# Side-chain swaps in a minibinder for a Burkholderia SnoaL-like protein

The surface covered by this 80-residue minibinder spans helices, loops and parts of strands on its target, a SnoaL-like domain-containing protein from Burkholderia. Every structure and outcome here reflects a prediction model's view of the interface, with nothing measured in a lab.

Target sequence: MPDLQTLSDHHDIRELVVAYATAIDARDFDALDAVFTSDAAIDYRAMGGIAGRYPDVKAWLRSVLPQFPQYQHMVGNLSIRFDGDTARGRTICFNPMAVAPPDGGTQVMFLGLWYVDRFVRTAHGWRIAERVEERCYGHNVPAVLADATG

Starting binder: DDDDDDDDDDDEERERRKTRRSNKAFLYLAYMNAKKQGPSAKGFLKKLDKLEKLYDKYVDKDFEKAQEVFKEMIQLVANH

The two are predicted to dock like this:
């Protein structure tokens, strides 16, 4: 039977993963400071993003995400494995994103991916210390953006 | 996986290639959205073009310097 701390840790990590999606969808990039450690290692290249430390990736997100008129990040099916004050998790992300094609109108691309995360317990709660995206699929993606996913 | 002594260099080059492709996608989005804004984005596009040329100058010669230039492009786009 899991003890109360283990149940609380599962809850807190699920809330943390949701908090990321909430912050990104609200374009409240400063809210990410409560999601990641200050020097988190992040690699978004599998889905066409950058890799770097959290401050650089935050700056990139603030620059790139407003280029998309609308998007959502739906996260779920999180699996978590604990090792003391650290944890590793794998989260499905379903990420439809509108793009503005040159001829006007709206095109929606659909990205499927996993967040593969390492979490650490800090004095202020759980935080993501490492994150790598793993690609599952892209649909209706403009060609130059599809090339970035390798 | 063809030679242990060369694996780190080949891995670095693969990672640099991935980064260059990602940077190209970022620039594509920035240029396309700015062009849709018409003449009001002309000043922004001139600045972005200058930074892209500087990035291209370094990308095959000094990748760390190229990435510092790319960080400037990120800030330029964020401020537009």
């Amino acid at each position: 039977m899991p003890d109360l701390q283990t149940l609380s840790d599962h809850h807190d990590i699920r809330e943390l993963v949701v908090a990321y999606a909430t912050a990104i969808d609200a374009r409240d990039f400063d809210a990410l400071d409560a999601v990641f450690t200050s020097d988190a290692a992040i690699d978004y290249r599998a889905m066409g993003g950058i890799a770097g430390r959290y401050p650089d990736v935050k700056a990139w997100l603030r620059s790139v995400l407003p280029q998309f008129p609308q998007y959502q990040h739906m996260v779920g099916n999180l699996s978590i494995r604990f090792d003391g004050d650290t944890a590793r998790g794998r989260t499905i992300c379903f990420n439809p994103m509108a793009v503005a094609p040159p001829d006007g109108g709206t095109q929606v691309m659909f990205l499927g991916l996993w967040y593969v995360d390492r979490f650490v317990r800090t004095a202020h709660g759980w935080r993501i210390a490492e994150r790598v995206e793993e690609r599952c699929y892209g649909h209706n993606v403009p060609a130059v953006l599809a090339d970035a996913t390798g | 996986d063809d030679d242990d002594d060369d694996d780190d260099d080949d891995d670095e080059e693969r990672e640099r290639r991935k980064t260059r492709r990602s940077n190209k996608a970022f620039l594509y989005l920035a240029y396309m959205n700015a062009k849709k804004q018409g003449p009001s984005a002309k000043g922004f596009l001139k600045k972005l073009d200058k930074l892209e040329k500087l990035y291209d100058k370094y990308v095959d010669k000094d990748f760390e310097k190229a990435q510092e230039v790319f960080k400037e492009m990120i800030q330029l786009v964020a401020n537009h």

Each design alters the parent sequence, meaning the best binder so far. Swapped residues always belong to the binder.

## Glutamine in place of Leu29

Problem: Leu29, in the first helix, rests against target Phe68 and Leu145. Is glutamine harmful or helpful?

Solution: Very harmful, apparently, with no reliable binding pose predicted. A polar amide probably suits this hydrophobic patch poorly.

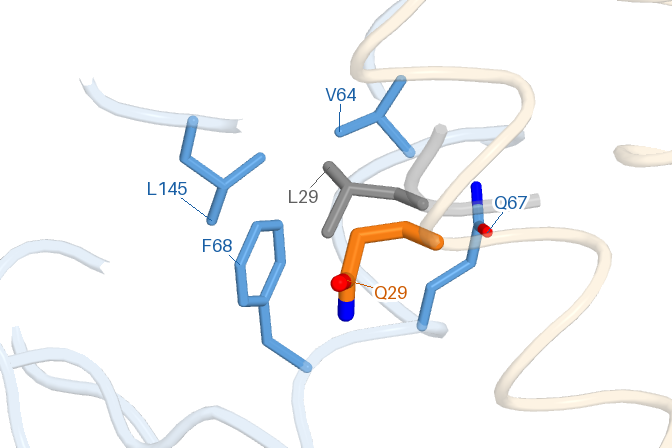
Glutamine (orange) in place of Leu29 (gray), with target Phe68 and Leu145 (blue). Throughout, dashed lines are the polar contacts of just the one model drawn; the text follows the consensus of the predictions, so the two can differ.

## Arginine in place of Ala25, phenylalanine in place of Tyr28, glutamine in place of Ala78

Problem: Ala25 grazes target Val144, Leu145 and Ala148, Tyr28 meets target Val144, and third-helix Ala78 meets target Ser63. Is this design a gain or a loss?

Solution: Seemingly a large loss, as the model cannot place the binder confidently. Arginine may crowd a nonpolar spot, but no swap is tested alone.

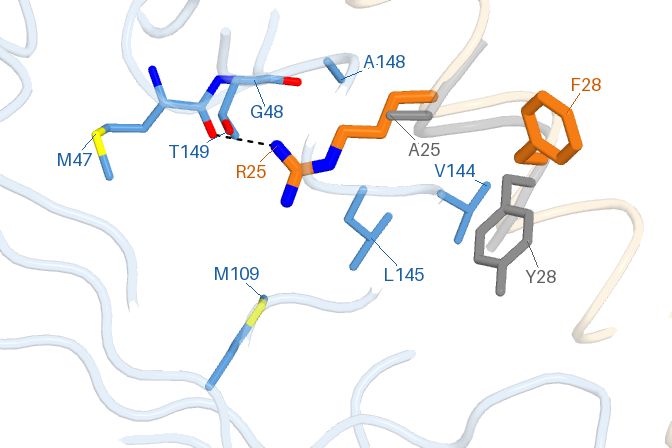
Arginine and phenylalanine in place of Ala25 and Tyr28, near target Val144 and Leu145.

## Glutamine in place of Asn33

Problem: First-helix Asn33 hydrogen-bonds to the backbone and side chain of target Gln67. Does glutamine strengthen or weaken the complex?

Solution: It weakens the predicted complex. Glutamine touches Gln67 but makes neither bond, perhaps because its extra carbon carries the amide out of position.

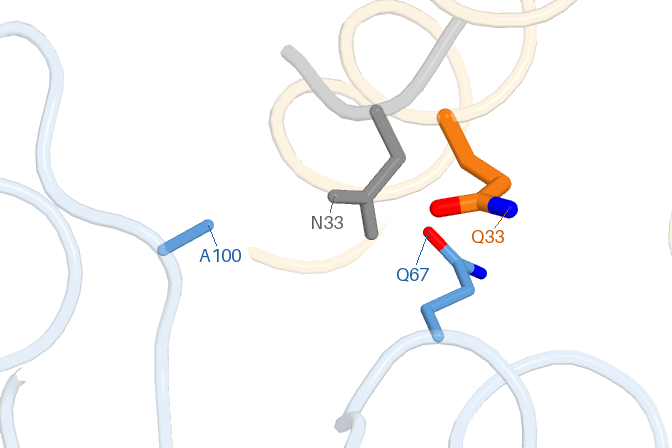
Glutamine in place of Asn33, near target Gln67 and Ala100.

## Arginine in place of Lys18

Problem: First-helix Lys18 lies against target Arg45. Is the arginine design worth synthesizing for tighter binding?

Solution: Likely yes, by prediction, and it becomes the parent sequence. Arginine keeps the packing and hydrogen-bonds to the Arg45 backbone, plausibly helped by its longer reach and additional donors.

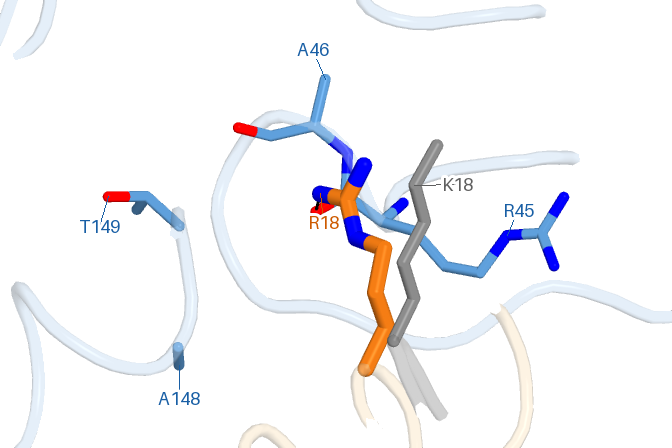
Arginine in place of Lys18, near target Arg45.

## Phenylalanine in place of Ser22, histidines in place of Phe26 and Met32

Problem: Along the first helix, Ser22 hydrogen-bonds to the backbone of target Gly48 and Gly49, Phe26 contacts target Ser63 and Val64, and Met32 meets target Pro102. Is this design weaker or stronger?

Solution: Much weaker in the prediction, with no dependable pose. Crowding at position 22 or lost hydrophobic packing could each contribute.

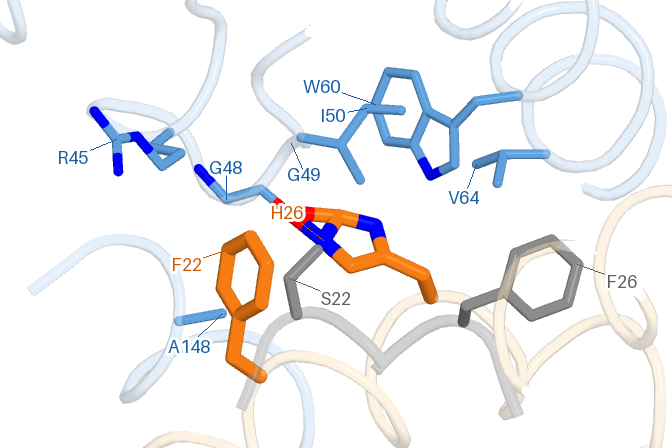
Phenylalanine and histidine in place of Ser22 and Phe26, near target Gly48, Gly49 and Trp60.

## Glycine in place of Ser22

Problem: Ser22 bonds to the target loop at Gly48 and Gly49. Is glycine, with no side chain, an upgrade?

Solution: Yes, a predicted upgrade, and it is carried forward. The bonds vanish and glycine only brushes target Gly48 and Ala148, but binder Phe26 gains contact with target Trp60. Less bulk may let the helix settle better.

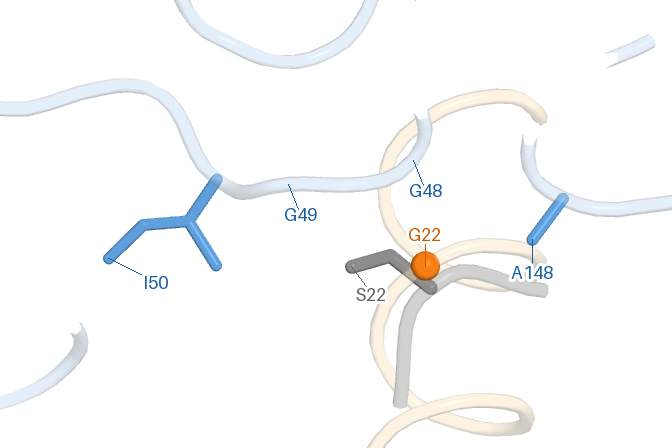
Glycine in place of Ser22, near target Gly48 and Gly49.

## Aspartate in place of Thr19

Problem: First-helix Thr19 scarcely reaches target Arg45. Is aspartate harmful or helpful?

Solution: Helpful, the model suggests, and it joins the parent sequence. Its negative charge forms a salt bridge with Arg45, the likely source of the gain.

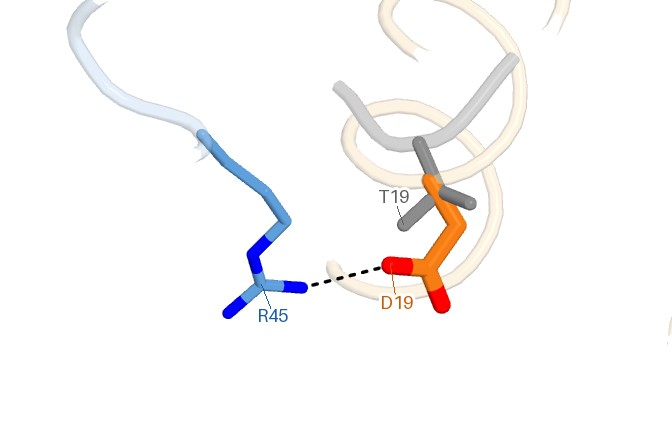
Aspartate in place of Thr19, near target Arg45.

## Asparagine in place of Gly43

Problem: Gly43, in the second helix, has no lasting target contact. Is asparagine a gain or a loss?

Solution: Seemingly a wash for predicted binding, so the parent sequence stays. Asparagine does not engage the target either.

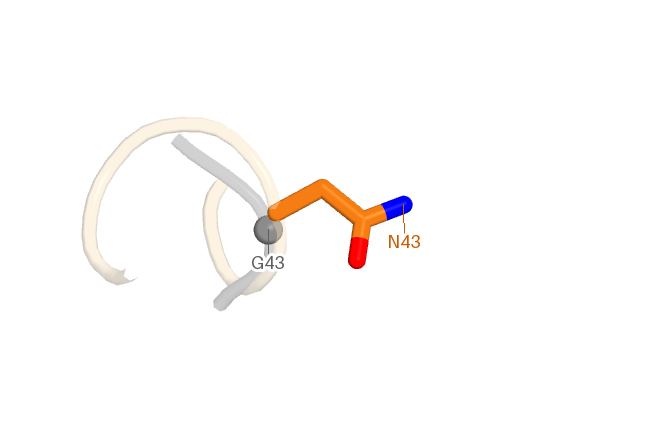
Asparagine in place of Gly43, with no target residue close enough to draw.

## Tyrosine in place of Glu15

Problem: First-helix Glu15 forms a salt bridge with target Arg45. Does tyrosine strengthen or weaken the complex?

Solution: It greatly weakens the modelled complex, leaving the pose uncertain. A neutral ring presumably cannot replace the charge pairing.

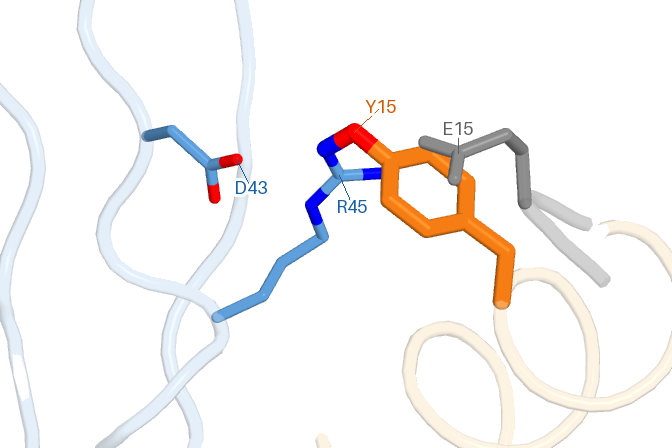
Tyrosine in place of Glu15, near target Asp43 and Arg45.

## Phenylalanine in place of Leu29, serine in place of Ala30, tyrosine in place of Met32

Problem: Leu29 contacts target Gln67, Phe68 and Leu145, Ala30 skims that glutamine, and Met32 now lacks a steady partner. Is this design worth synthesizing?

Solution: Likely yes: predicted binding improves, and all three swaps are kept. Phe29 retains leucine's partners, and Ser30 hydrogen-bonds to target Gln67. Tyr32 lies against target Ala100, Pro102 and Val144 and bonds to the Ala100 backbone. Elsewhere, binder Arg18 gains a salt bridge to target Asp43, while binder Tyr28, Asn33 and Lys36 lose some contacts. Broader rings and new hydrogen bonds may outweigh those losses, though no single swap can be credited.

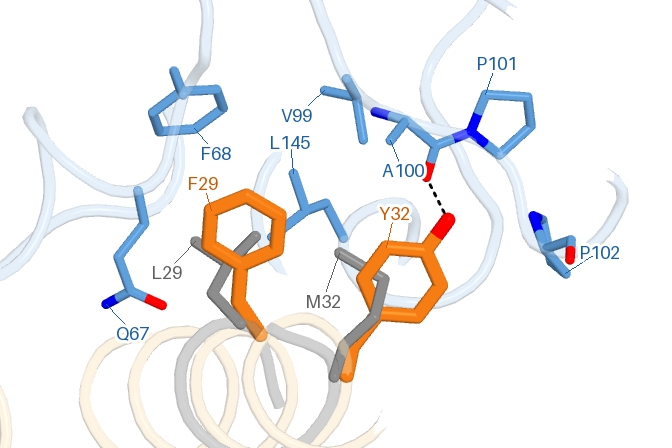
Phenylalanine and tyrosine in place of Leu29 and Met32, near target Phe68, Ala100 and Pro102.

## Tyrosine in place of Glu15, in the new parent sequence

Problem: Glu15 still pairs with target Arg45. Is tyrosine an upgrade in this setting?

Solution: No, a steep predicted downgrade, again without a trustworthy pose. The changes farther along the helix apparently cannot compensate for the missing acid.

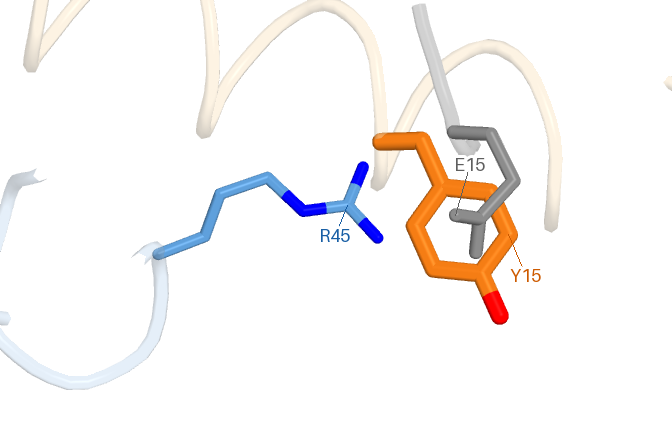
Tyrosine in place of Glu15, near target Arg45.

## Aspartate in place of Glu15, phenylalanine in place of Asp19, tyrosine in place of Phe70

Problem: Glu15 and Asp19 both pair with target Arg45, and third-helix Phe70 leans on target Ile50. Are these swaps harmful or helpful?

Solution: Very harmful, apparently: no convincing complex is predicted. Losing the Asp19 salt bridge is a plausible cause, but the swaps are entangled.

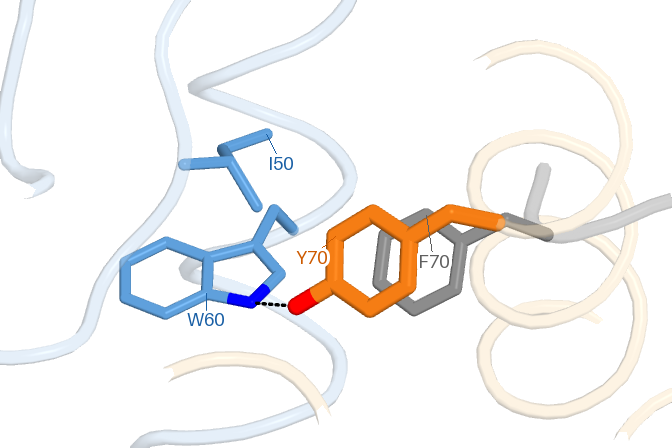
Tyrosine in place of Phe70, near target Ile50 and Trp60.

## Leucine in place of Glu15, glycine in place of Ser30, leucine in place of Val77

Problem: Glu15 pairs with target Arg45, Ser30 bonds to target Gln67, and third-helix Val77 grazes target Ser63 and Gln67. Is this design a gain or a loss?

Solution: A heavy predicted loss, with the binder's placement unresolved. Removing both an acid and a hydroxyl may be responsible, and glycine could also loosen the helix.

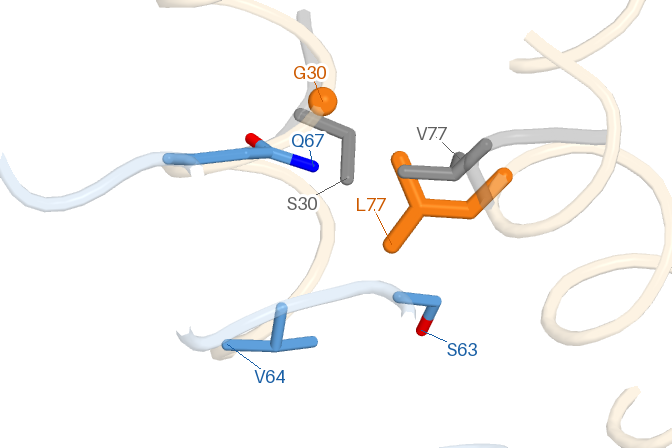
Leucine and glycine in place of Val77 and Ser30, near target Ser63 and Gln67.

## Tyrosine in place of Arg21

Problem: First-helix Arg21 hydrogen-bonds to the backbone of target Asp147. Does tyrosine strengthen or weaken the complex?

Solution: It weakens it sharply in the model, and no clear pose emerges. A rigid ring probably cannot reproduce arginine's flexible reach to that backbone.

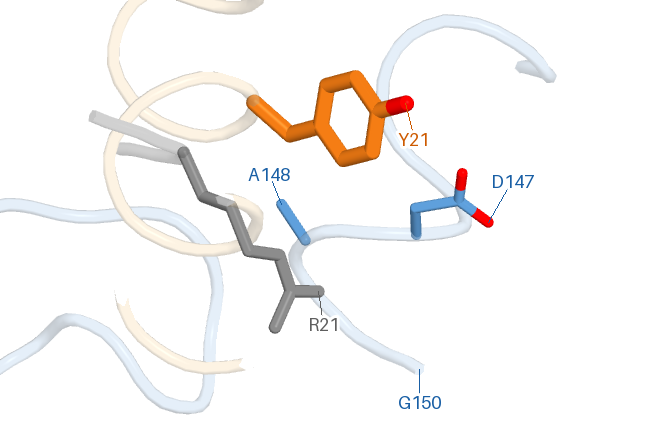
Tyrosine in place of Arg21, near target Asp147 and Ala148.

## Tryptophan in place of Arg18, aspartate in place of Arg21, tyrosine in place of Gln75

Problem: Arg18 pairs with target Asp43 and lies against target Arg45 despite their like charges. Arg21 bonds to target Asp147, and third-helix Gln75 brushes target Ala59. Is this design weaker or stronger?

Solution: Far weaker, as computed, with no assured placement. Losing both arginines may explain it, especially with a new acid near Asp147, though individual effects are unknown.

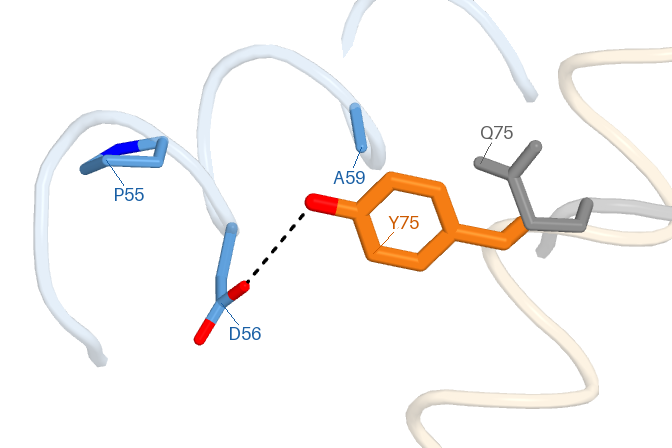
Tyrosine in place of Gln75, near target Asp56 and Ala59.

## Valine in place of Lys36

Problem: First-helix Lys36 touches target Ala100 and hydrogen-bonds to the backbone of target Pro101. Is valine an upgrade?

Solution: No, a predicted downgrade. Valine makes no steady contact, probably because it is short and has no side-chain donor for this loop.

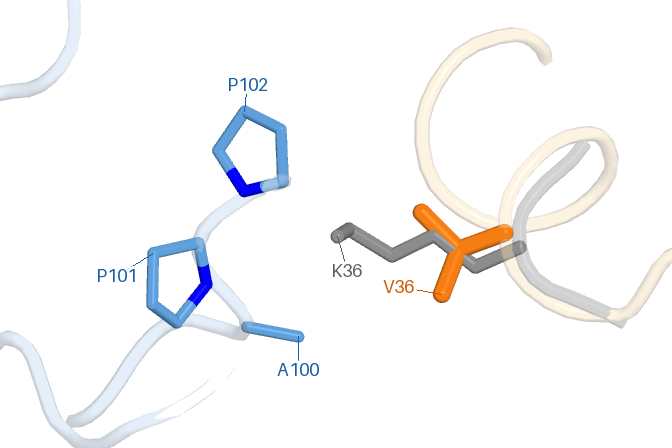
Valine in place of Lys36, near target Ala100 and Pro101.

## Glycine in place of Lys36

Problem: The parent sequence retains Lys36 against target Ala100 and Pro101. Is the glycine design worth synthesizing?

Solution: No, it is expected to bind far worse, and its pose is unreliable. Glycine likewise cannot reach the loop, and may additionally destabilize the helix.

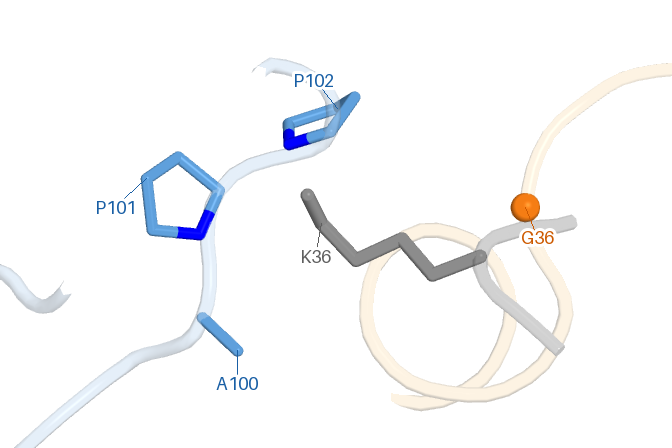
Glycine in place of Lys36, near target Ala100, Pro101 and Pro102.

## Arginine in place of Ile74

Problem: Third-helix Ile74 nestles against target Ala59 and Trp60, and its backbone bonds to target Ser63. Is the binder with arginine weaker or stronger?

Solution: Much weaker, the model predicts. Arginine keeps only the Trp60 contact, binder Phe70 leaves target Ile50, and binder Ala78 loses its backbone bond to target Ser63. A long, charged side chain seems to disrupt this compact hydrophobic fit.

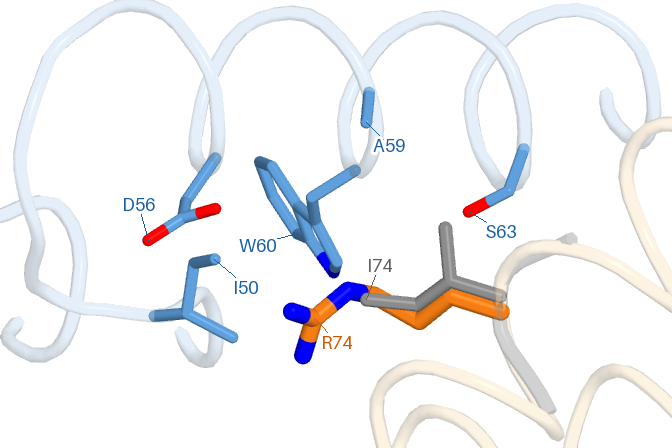
Arginine in place of Ile74, near target Ala59, Trp60 and Ser63.

## Aspartate in place of Glu15

Problem: Glu15 supplies a negative charge to target Arg45. Is the shorter aspartate harmful or helpful?

Solution: Neither, apparently: predicted binding is about the same, and glutamate stays. Aspartate preserves the salt bridge, suggesting that charge matters more than length here.

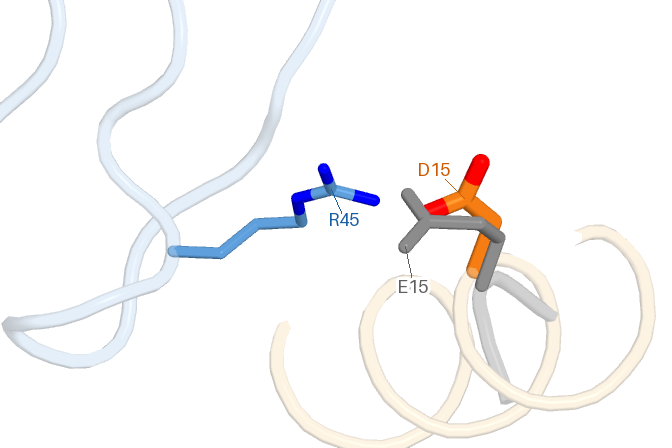
Aspartate in place of Glu15, near target Arg45.

## What this target wants from a binder

The best design carries Arg18, Asp19, Gly22, Phe29, Ser30 and Tyr32. It is predicted to bind far better than the starting binder, with a confidently modelled interface.

Its sequence: DDDDDDDDDDDEERERRRDRRGNKAFLYFSYYNAKKQGPSAKGFLKKLDKLEKLYDKYVDKDFEKAQEVFKEMIQLVANH

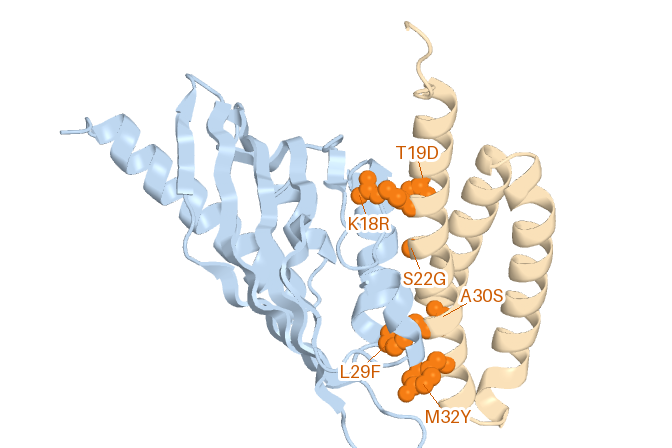
The whole final complex, with the target pale blue, the binder pale orange and side chains changed from the start as orange spheres.

The predictions favor a first helix that begins its contacts with charges: acids at binder positions 15 and 19 for target Arg45, and arginines at 18 and 21 for target Asp43 and the Asp147 backbone. Glycine suits position 22, facing the target's glycine loop.

Farther along, they favor aromatic packing by binder Phe26, Phe29 and Tyr32, short polar side chains at 30 and 33 for target Gln67, and lysine's reach at 36. The evidence for Phe29, Ser30 and Tyr32 applies to them as a group. On the third helix, hydrophobic Phe70 and Ile74 cover target Ile50, Ala59 and Trp60, while binder Lys71 pairs with target Asp56 and binder Ala78 meets target Ser63.

The predictions argue against removing the acid at 15, putting tyrosine at 21, lengthening Asn33, shortening Lys36, or bringing polar or charged groups into the hydrophobic contacts at 29 and 74.